# Minibinder variants against an HTH asnC-type domain-containing protein

The target was an HTH asnC-type domain-containing protein from Cloacibacillus.

Target sequence: MMRYDISPETDSIDIKIIEELTKNSKITCKDLSDRVNLSIPRVYERTKKLEERGIIAGYHAEIDLKKLGYGIHAFILVKTDKYVGDMFHTLKEMEYVHDLWVLSGEYHYMLEVYVKDISNLNNLAADLYSRIGRTQTVLVMEH

Starting binder sequence: GLTPRERRNRRIARRYLRDARQLVEEYGTEGPPTRDVIRSLLSAVSILLTPEETEKAAAPFDLQ

A model of the two together, with the target as the first chain:
């Protein structure tokens, strides 16, 4: 769990707002105002400033992909000795790829994937091996 | 008898073993990425079963 510290441009009230929104972004302005002990207009103003400054980078639904039938959760690490180019965007748009990181070290890409069956996982690993380089696949058993 | 946790672990291990067998049947074991996926499945089994059970379950998967 990450903790957020006060800064010259982000005070303790701003931090509390961020913490509450991290727990539940559908919290009403009324409930949020009660929790931070500010008027509703003041909470609204502070939240808008956090959004304008990009501290609140966005909102999105969190989806349980296992309930949608994507029951295999895995990471595929990929090592390449070659020029990367614009591969990041290509990989990020691949089917089953939920998220992607470019890394320093032994492996250069880490893909988080959700697939419906083991053949899908194998085909994806083989495709990455063929196009980019050596792969190591690890299954997520619990999180 | 087995505890509820031990029964759950064996159900999950059987699923991973089924998946590993499916990969052997569909793709064989010669390709490096397929061997790696099979190895990962067997590693998961080793966390769920006793060492003795794991050795017996993994023996058919000669991954030389």
């Amino acid at each position: 769990m990450m903790r957020y510290d006060i800064s010259p441009e982000t005070d303790s009230i701003d931090i509390k707002i961020i913490e509450e929104l991290t727990k539940n972004s559908k919290i009403t302005c009324k409930d949020l105002s009660d929790r931070v002990n500010l008027s509703i207009p003041r909470v609204y103003e502070r939240t808008k400033k956090l959004e304008e400054r990009g501290i609140i980078a966005g909102y999105h639904a969190e989806i349980d992909l296992k309930k949608l039938g994507y029951g295999i959760h895995a990471f595929i690490l990929v090592k390449t000795d070659k020029y990367v180019g614009d591969m990041f965007h290509t990989l990020k748009e691949m089917e089953y790829v939920h998220d992607l990181w470019v890394l320093s070290g032994e492996y250069h890409y880490m893909l988080e994937v959700y697939v419906k069956d083991i053949s899908n996982l194998n085909n994806l690993a083989a495709d990455l091996y063929s196009r980019i380089g050596r792969t190591q696949t690890v299954l997520v058993m619990e999180h | 008898g087995l505890t509820p946790r031990e029964r759950r672990n064996r159900r999950i291990a059987r699923r991973y073993l089924r998946d590993a067998r499916q990969l052997v049947e569909e793709y064989g074991t010669e390709g490096p990425p397929t061997r790696d996926v099979i190895r990962s499945l067997l590693s998961a089994v080793s966390i769920l079963l006793t060492p003795e059970e794991t050795e017996k379950a993994a023996a058919p998967f000669d991954l030389q």

Every structure and outcome described here was predicted by computation, and none was measured.

## 1. I12R

I12R was favored by the calculation over the starting design and became the incumbent. The isoleucine, in the binder's first helix, had made no persistent contact with the target. Arginine formed a salt bridge with target E142 and a hydrogen bond to the backbone of target M141. Its long, positively charged side chain probably helped by reaching polar partners that isoleucine could not use.

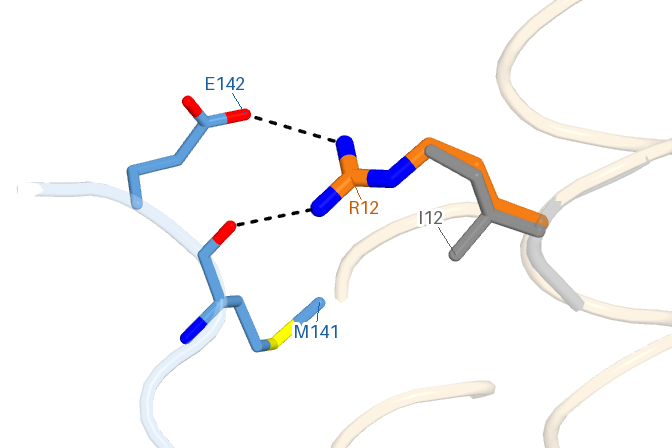
I12R beside target M141 and E142, with the old side chain in gray, the new one in orange and target residues in blue. Dashes in these pictures mark polar contacts in a single prediction; the text counts only contacts that most of the models share.

## 2. L41V and A44G

L41V with A44G, both in the second helix, gave a poorer predicted binder than the incumbent. Valine still touched target I118 and L139, but glycine only grazed target M141, against which alanine had rested. Binder Y16 shifted from target L139 to I118, while binder R12 lost its salt bridge and binder Q22 its hydrogen bond to target S119. Shrinking both side chains may have loosened the hydrophobic contact.

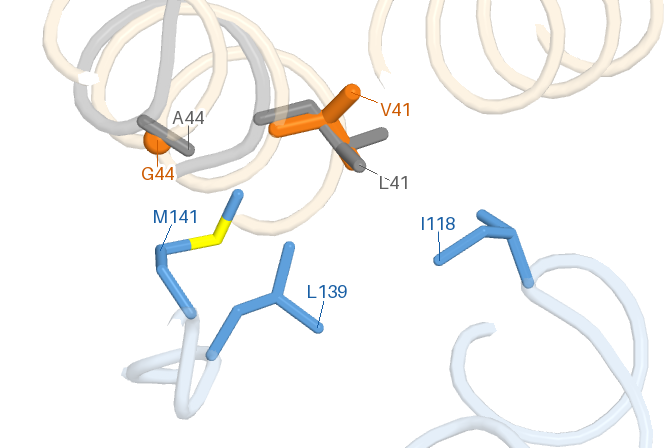
L41V and A44G with target I118, L139 and M141.

## 3. D19I and D36L

The calculation strongly disfavored D19I combined with D36L. In the incumbent, D19 of the first helix lay against target I118, and D36 of the second touched target Q136 and hydrogen-bonded to the backbone of T137. The variant could not be placed reliably on the target, so its contacts could not show which edit was responsible.

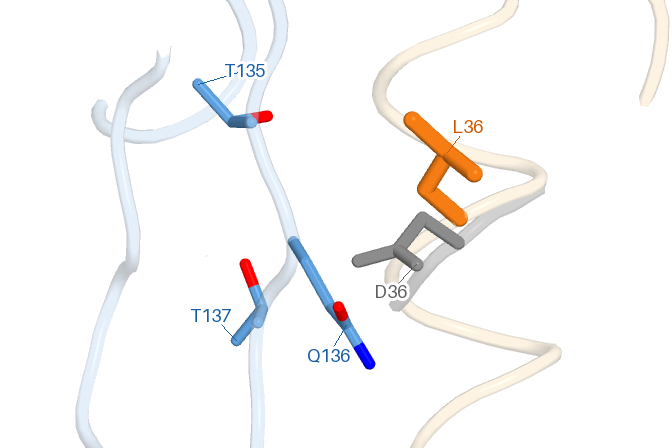
D36L with target T135, Q136 and T137.

## 4. D36L

D36L alone produced a much poorer predicted binder. Leucine cannot reproduce the aspartate's hydrogen bond to the target T137 backbone, and it merely brushed target Y129 and T135. Binder V37 also lost contact with target T137, binder Y27 with target N122, and binder S40 its hydrogen bond to the target L139 backbone. The aspartate thus appeared to anchor the second helix along this target strand.

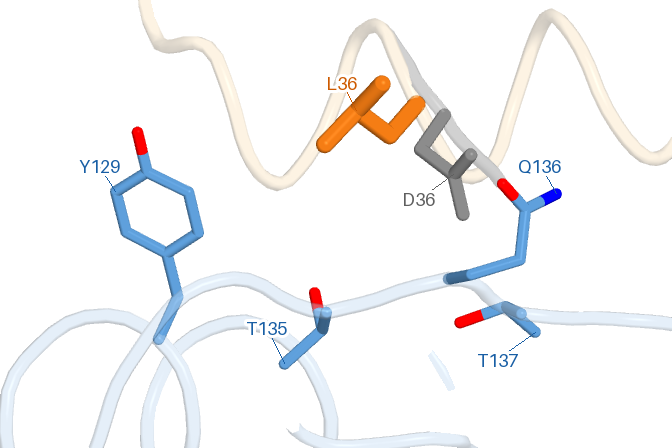
D36L with target Y129, T135, Q136 and T137.

## 5. V37Q

V37Q was strongly disfavored by the calculation. Valine, in the second helix, had touched target T137. Glutamine kept that contact, extended to target L121 and N122, and hydrogen-bonded to their backbone. These added contacts did not explain the outcome, although burying a flexible amide may have cost more than its hydrogen bonds returned.

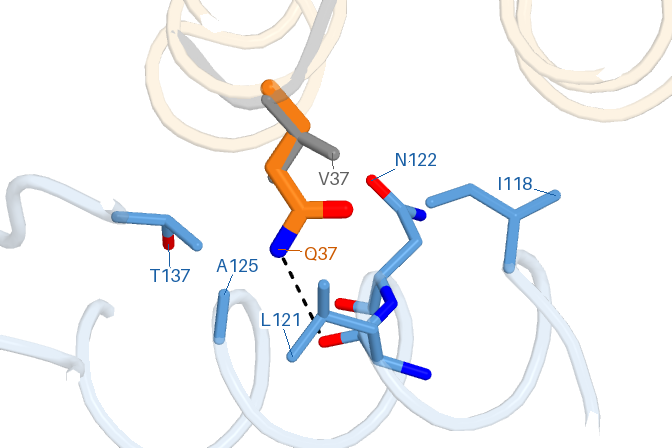
V37Q with target I118, L121, N122, A125 and T137.

## 6. P32W and P33F

Together, P32W and P33F made a far poorer predicted binder. The prolines at the start of the second helix had rested against target Y129, with P33 also meeting target A125 and A126. Tryptophan added target R134 and T135, phenylalanine lost target A125, and binder V37 gained target I118. The compact, rigid prolines may have shaped the helix end in a way that large aromatic residues could not.

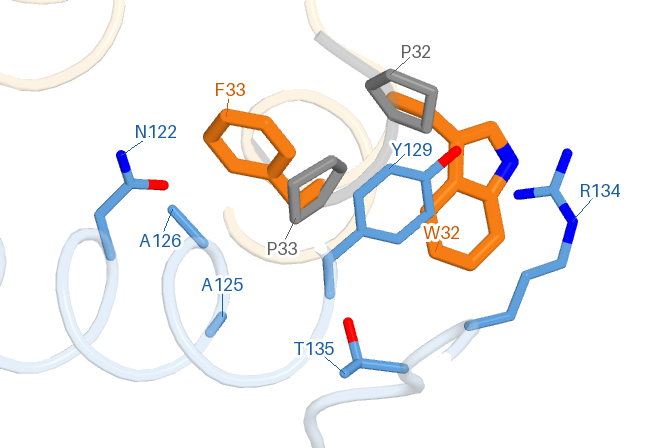
P32W and P33F with target N122, A125, A126, Y129, R134 and T135.

## 7. A44V

The calculation disfavored A44V. Valine kept the alanine's contact with target M141 and added L139, but binder Y16 lost its contacts with both. The branched side chain apparently displaced the tyrosine from this patch. Alongside variant 2, this suggested that alanine was about the size the site could hold.

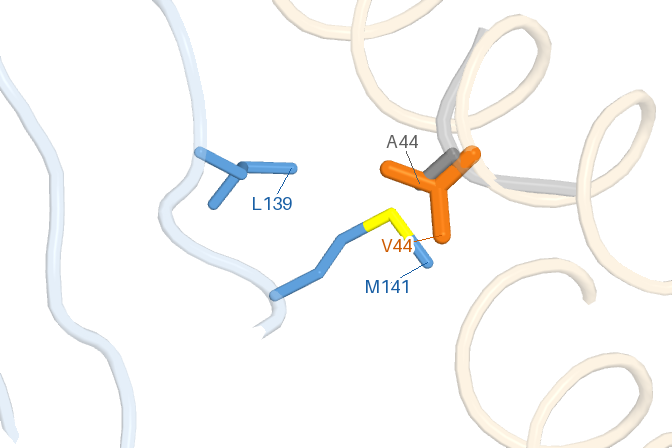
A44V with target L139 and M141.

## 8. L23I and L48F

A much poorer predicted binder resulted from L23I with L48F. Isoleucine in the first helix retained target I118 and N122, and phenylalanine in the second retained target M141. Binder R12 and Y27 even made additional contact, with target E142 and with target S119 and N123, respectively. The contacts therefore left the decline unexplained, and neither edit was tested alone.

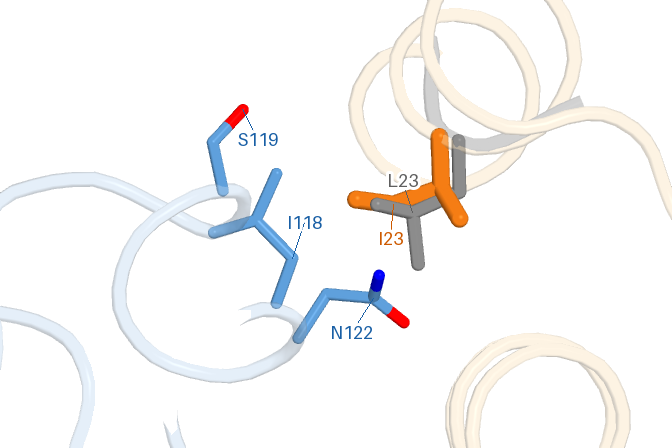
L23I with target I118, S119 and N122.

## 9. V37H

V37H left predicted binding about unchanged, and the incumbent was retained. Histidine extended the valine's contact with target T137 to L121 and N122, hydrogen-bonding to N122 and T137. Binder Q22 gained a hydrogen bond to target D117, and binder Y27 touched target S119. However, binder T34 no longer nestled against target N122, and binder S40 lost its bond to the target L139 backbone, so gains and losses may have cancelled.

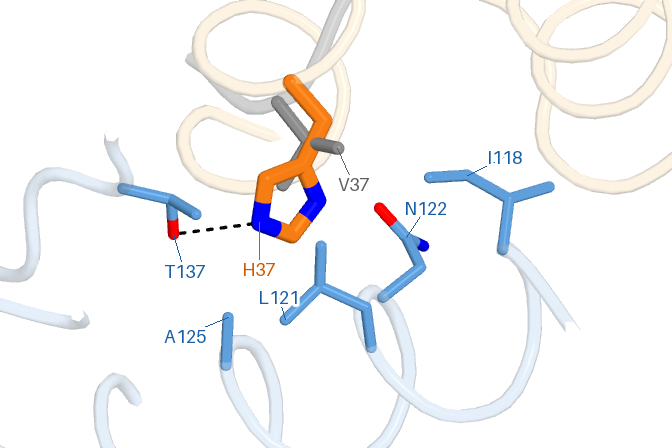
V37H with target I118, L121, N122, A125 and T137.

## 10. D19V

The calculation weighed heavily against D19V. Valine touched target I118 just as aspartate had, and binder Y27 gained contact with target S119, so the contacts offered no explanation. Valine branches at its beta carbon, as did the isoleucine of variant 3, and that shape may have fitted poorly at this point in the helix.

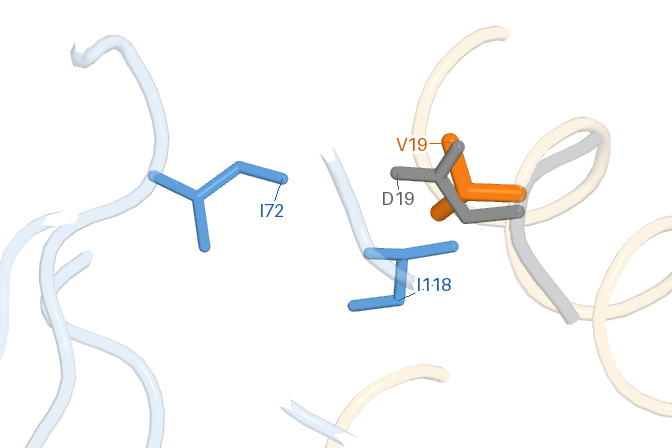
D19V with target I72 and I118.

## 11. R12E and D19Y

R12E with D19Y was neither favored nor disfavored and was not carried forward. Glutamate gave up the arginine's bonds to target M141 and E142, as expected for an acid near another acid. Tyrosine kept target I118 and reached I72, while binder Q22 bonded to target D117 and binder Y27 met target S119. Gains around position 19 may have offset the loss at position 12.

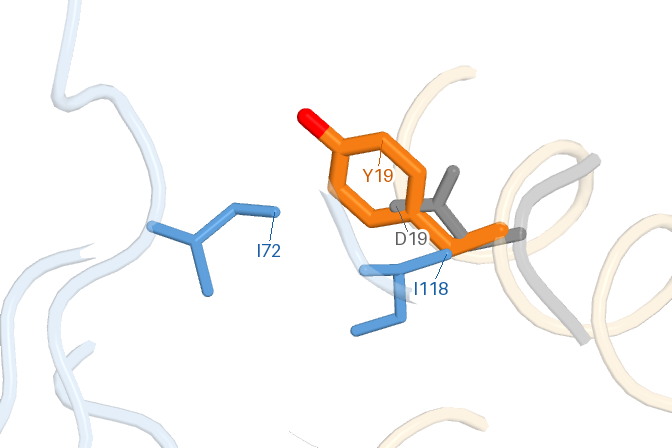
D19Y with target I72 and I118.

## 12. D19T and P32E

Pairing D19T with P32E yielded a poorer predicted binder. Threonine remained against target I118 and glutamate against target Y129, but binder Q22 lost its hydrogen bond to target S119. The variant both placed another beta-branched residue at position 19 and removed a proline from the start of the second helix, and either could have been costly.

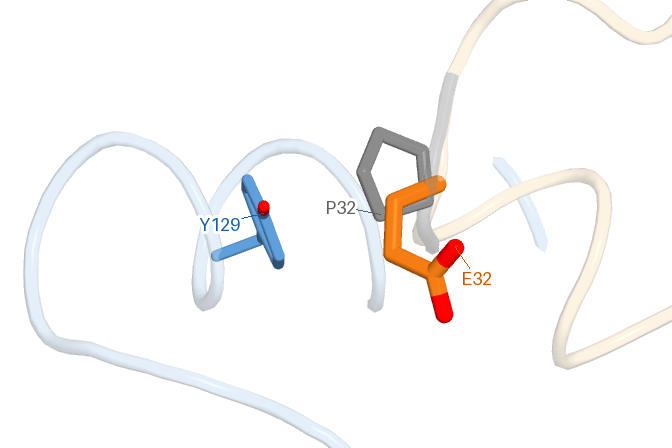
P32E with target Y129.

## 13. R12W and D36S

R12W with D36S was disfavored by the calculation. Tryptophan lay against target E142 without the arginine's salt bridge or backbone hydrogen bond. Serine preserved the bond to the target T137 backbone but lost contact with Q136. Binder R5 formed its own salt bridge with target E142 and binder V37 reached target I118, which apparently did not compensate.

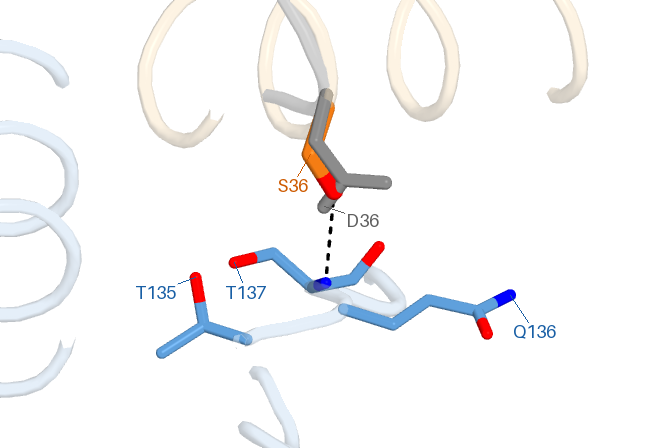
D36S with target T135, Q136 and T137.

## 14. L23F and L41N

L23F with L41N gave a far poorer predicted binder, with no dependable placement on the target. Both leucines had touched target I118, with L23 also meeting target N122 and L41 meeting target L139. A bulky ring at one position or a polar amide at the other could have disrupted this largely hydrophobic cluster.

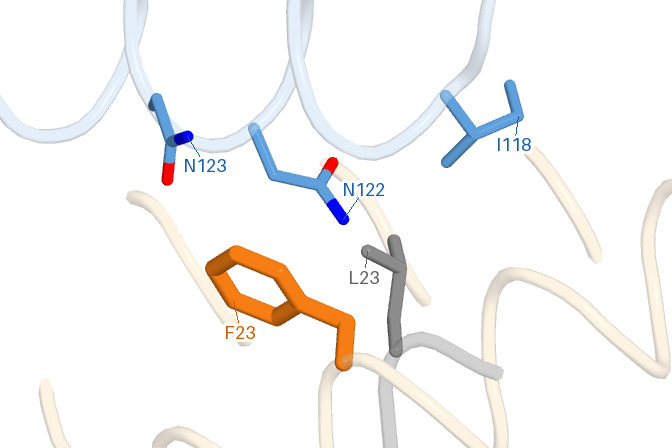
L23F with target I118, N122 and N123.

## 15. D19Q and V37I

D19Q with V37I made a better predicted binder and replaced the incumbent. Glutamine, which is unbranched at its beta carbon, maintained contact with target I118. Isoleucine touched target I118, L121 and N122 as well as the valine's partner T137, plausibly filling the space without burying polar atoms. Binder Q22 also gained a hydrogen bond to target D117, and binder Y27 met target S119. The edits' separate contributions were not resolved.

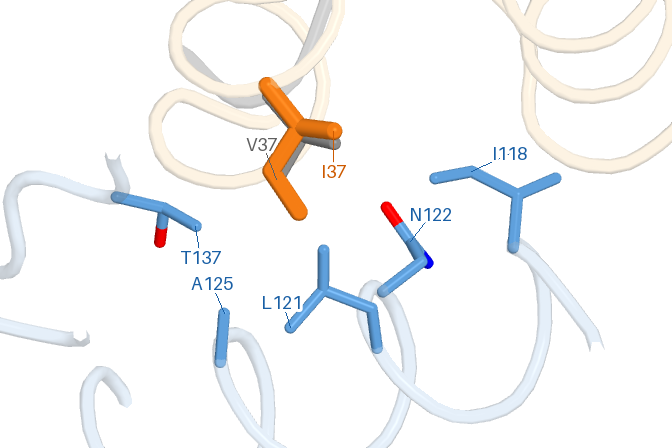
V37I with target I118, L121, N122, A125 and T137.

## 16. I47L

The calculation was essentially indifferent to I47L, and the incumbent stayed. Leucine, late in the second helix, rested against target M141 as isoleucine had. The site seemed to accept either shape of a similarly sized hydrophobic side chain.

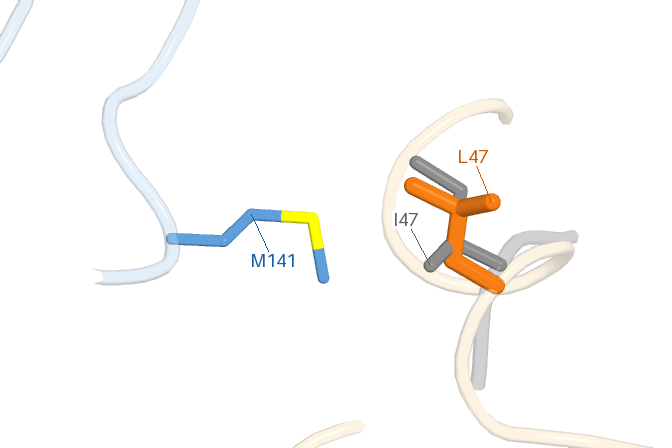
I47L with target M141.

## 17. R15H and T34Q

R15H together with T34Q was heavily disfavored. Arginine in the first helix had only skimmed target G71 and I72, and histidine made no lasting contact. Glutamine in the second helix still touched target N122 but lacked the threonine's hydrogen bond to it. That loss was a plausible cause, although R15H could not be excluded.

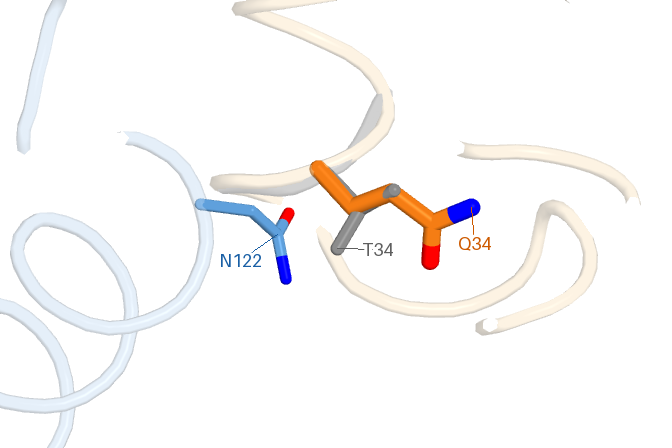
T34Q with target N122.

## 18. Y27F and I37L

Y27F with I37L was about as good a predicted binder as the incumbent and was not kept. Phenylalanine, at the end of the first helix, still touched target S119 and N122, and exchanged the tyrosine's hydrogen bond to target N123 for simple contact. Leucine preserved the isoleucine's partners, target I118, L121, N122 and T137. Both conservative edits appeared to be tolerated.

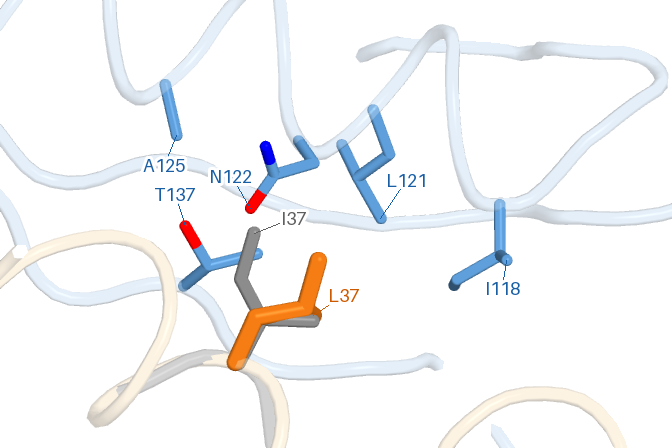
I37L with target I118, L121, N122, A125 and T137.

## 19. Y27F and G31S

The calculation favored Y27F with G31S, and this variant became the incumbent. Phenylalanine again lay against target S119, N122 and N123 without the hydrogen bond. Position 31, in the loop between the binder helices, had no steady target contact as either glycine or serine. The contacts did not explain the gain. Serine may have restrained the loop, but neither edit was tested alone.

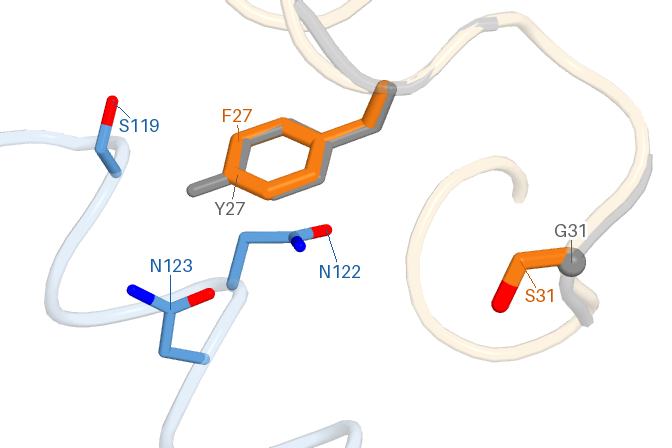
Y27F and G31S with target S119, N122 and N123.

## Final design and preferences of the target

Variant 19 was the best overall. It carried I12R, D19Q, Y27F, G31S and V37I, had a confidently modelled interface, and was a far better predicted binder than the starting design.

Final binder sequence: GLTPRERRNRRRARRYLRQARQLVEEFGTESPPTRDIIRSLLSAVSILLTPEETEKAAAPFDLQ

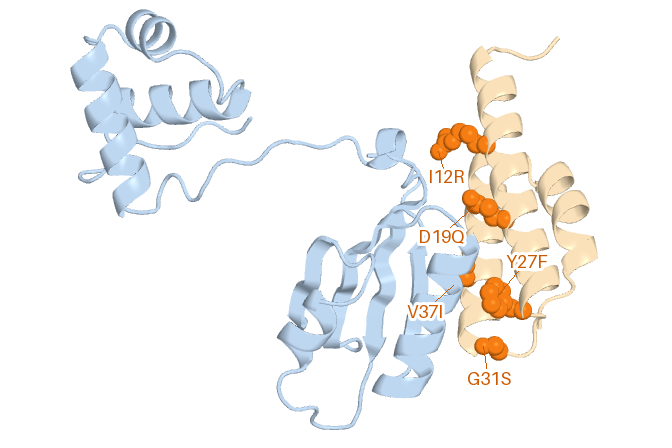
The final complex, with the target in pale blue, the binder in pale orange and side chains that differ from the start as orange spheres.

The predictions favored hydrophobic side chains of closely matched size over target I118, L121, L139 and M141. On the binder, these were leucine at 23, 41 and 48, isoleucine or leucine at 37 and 47, and a small alanine at 44 that left room for Y16. Binder F27 covered target S119, N122 and N123, while P32 and P33 lay against target Y129. Support for several of these residues came only from paired edits.

Around this core, the predictions favored specific polar partners. Binder R12 engaged target E142, joined in the final model by binder R8. Binder D36 and S40 hydrogen-bonded to the backbone of the target strand carrying T137 and L139, and binder T34 to target N122. Binder Q22 and E26 bonded to target S119, with Q22 also reaching target D117. Glutamine was accommodated at binder position 19, beside target I118.

The clearest edits to avoid, each disfavored on its own, were D36L, V37Q, A44V and D19V. Every variant with a beta-branched residue at 19, or with a replacement for P32, L23 or L41, was also a poorer predicted binder. Additional contacts were no guarantee of improvement, and the predictions generally favored filling available space while preserving the existing hydrogen bonds to the target backbone.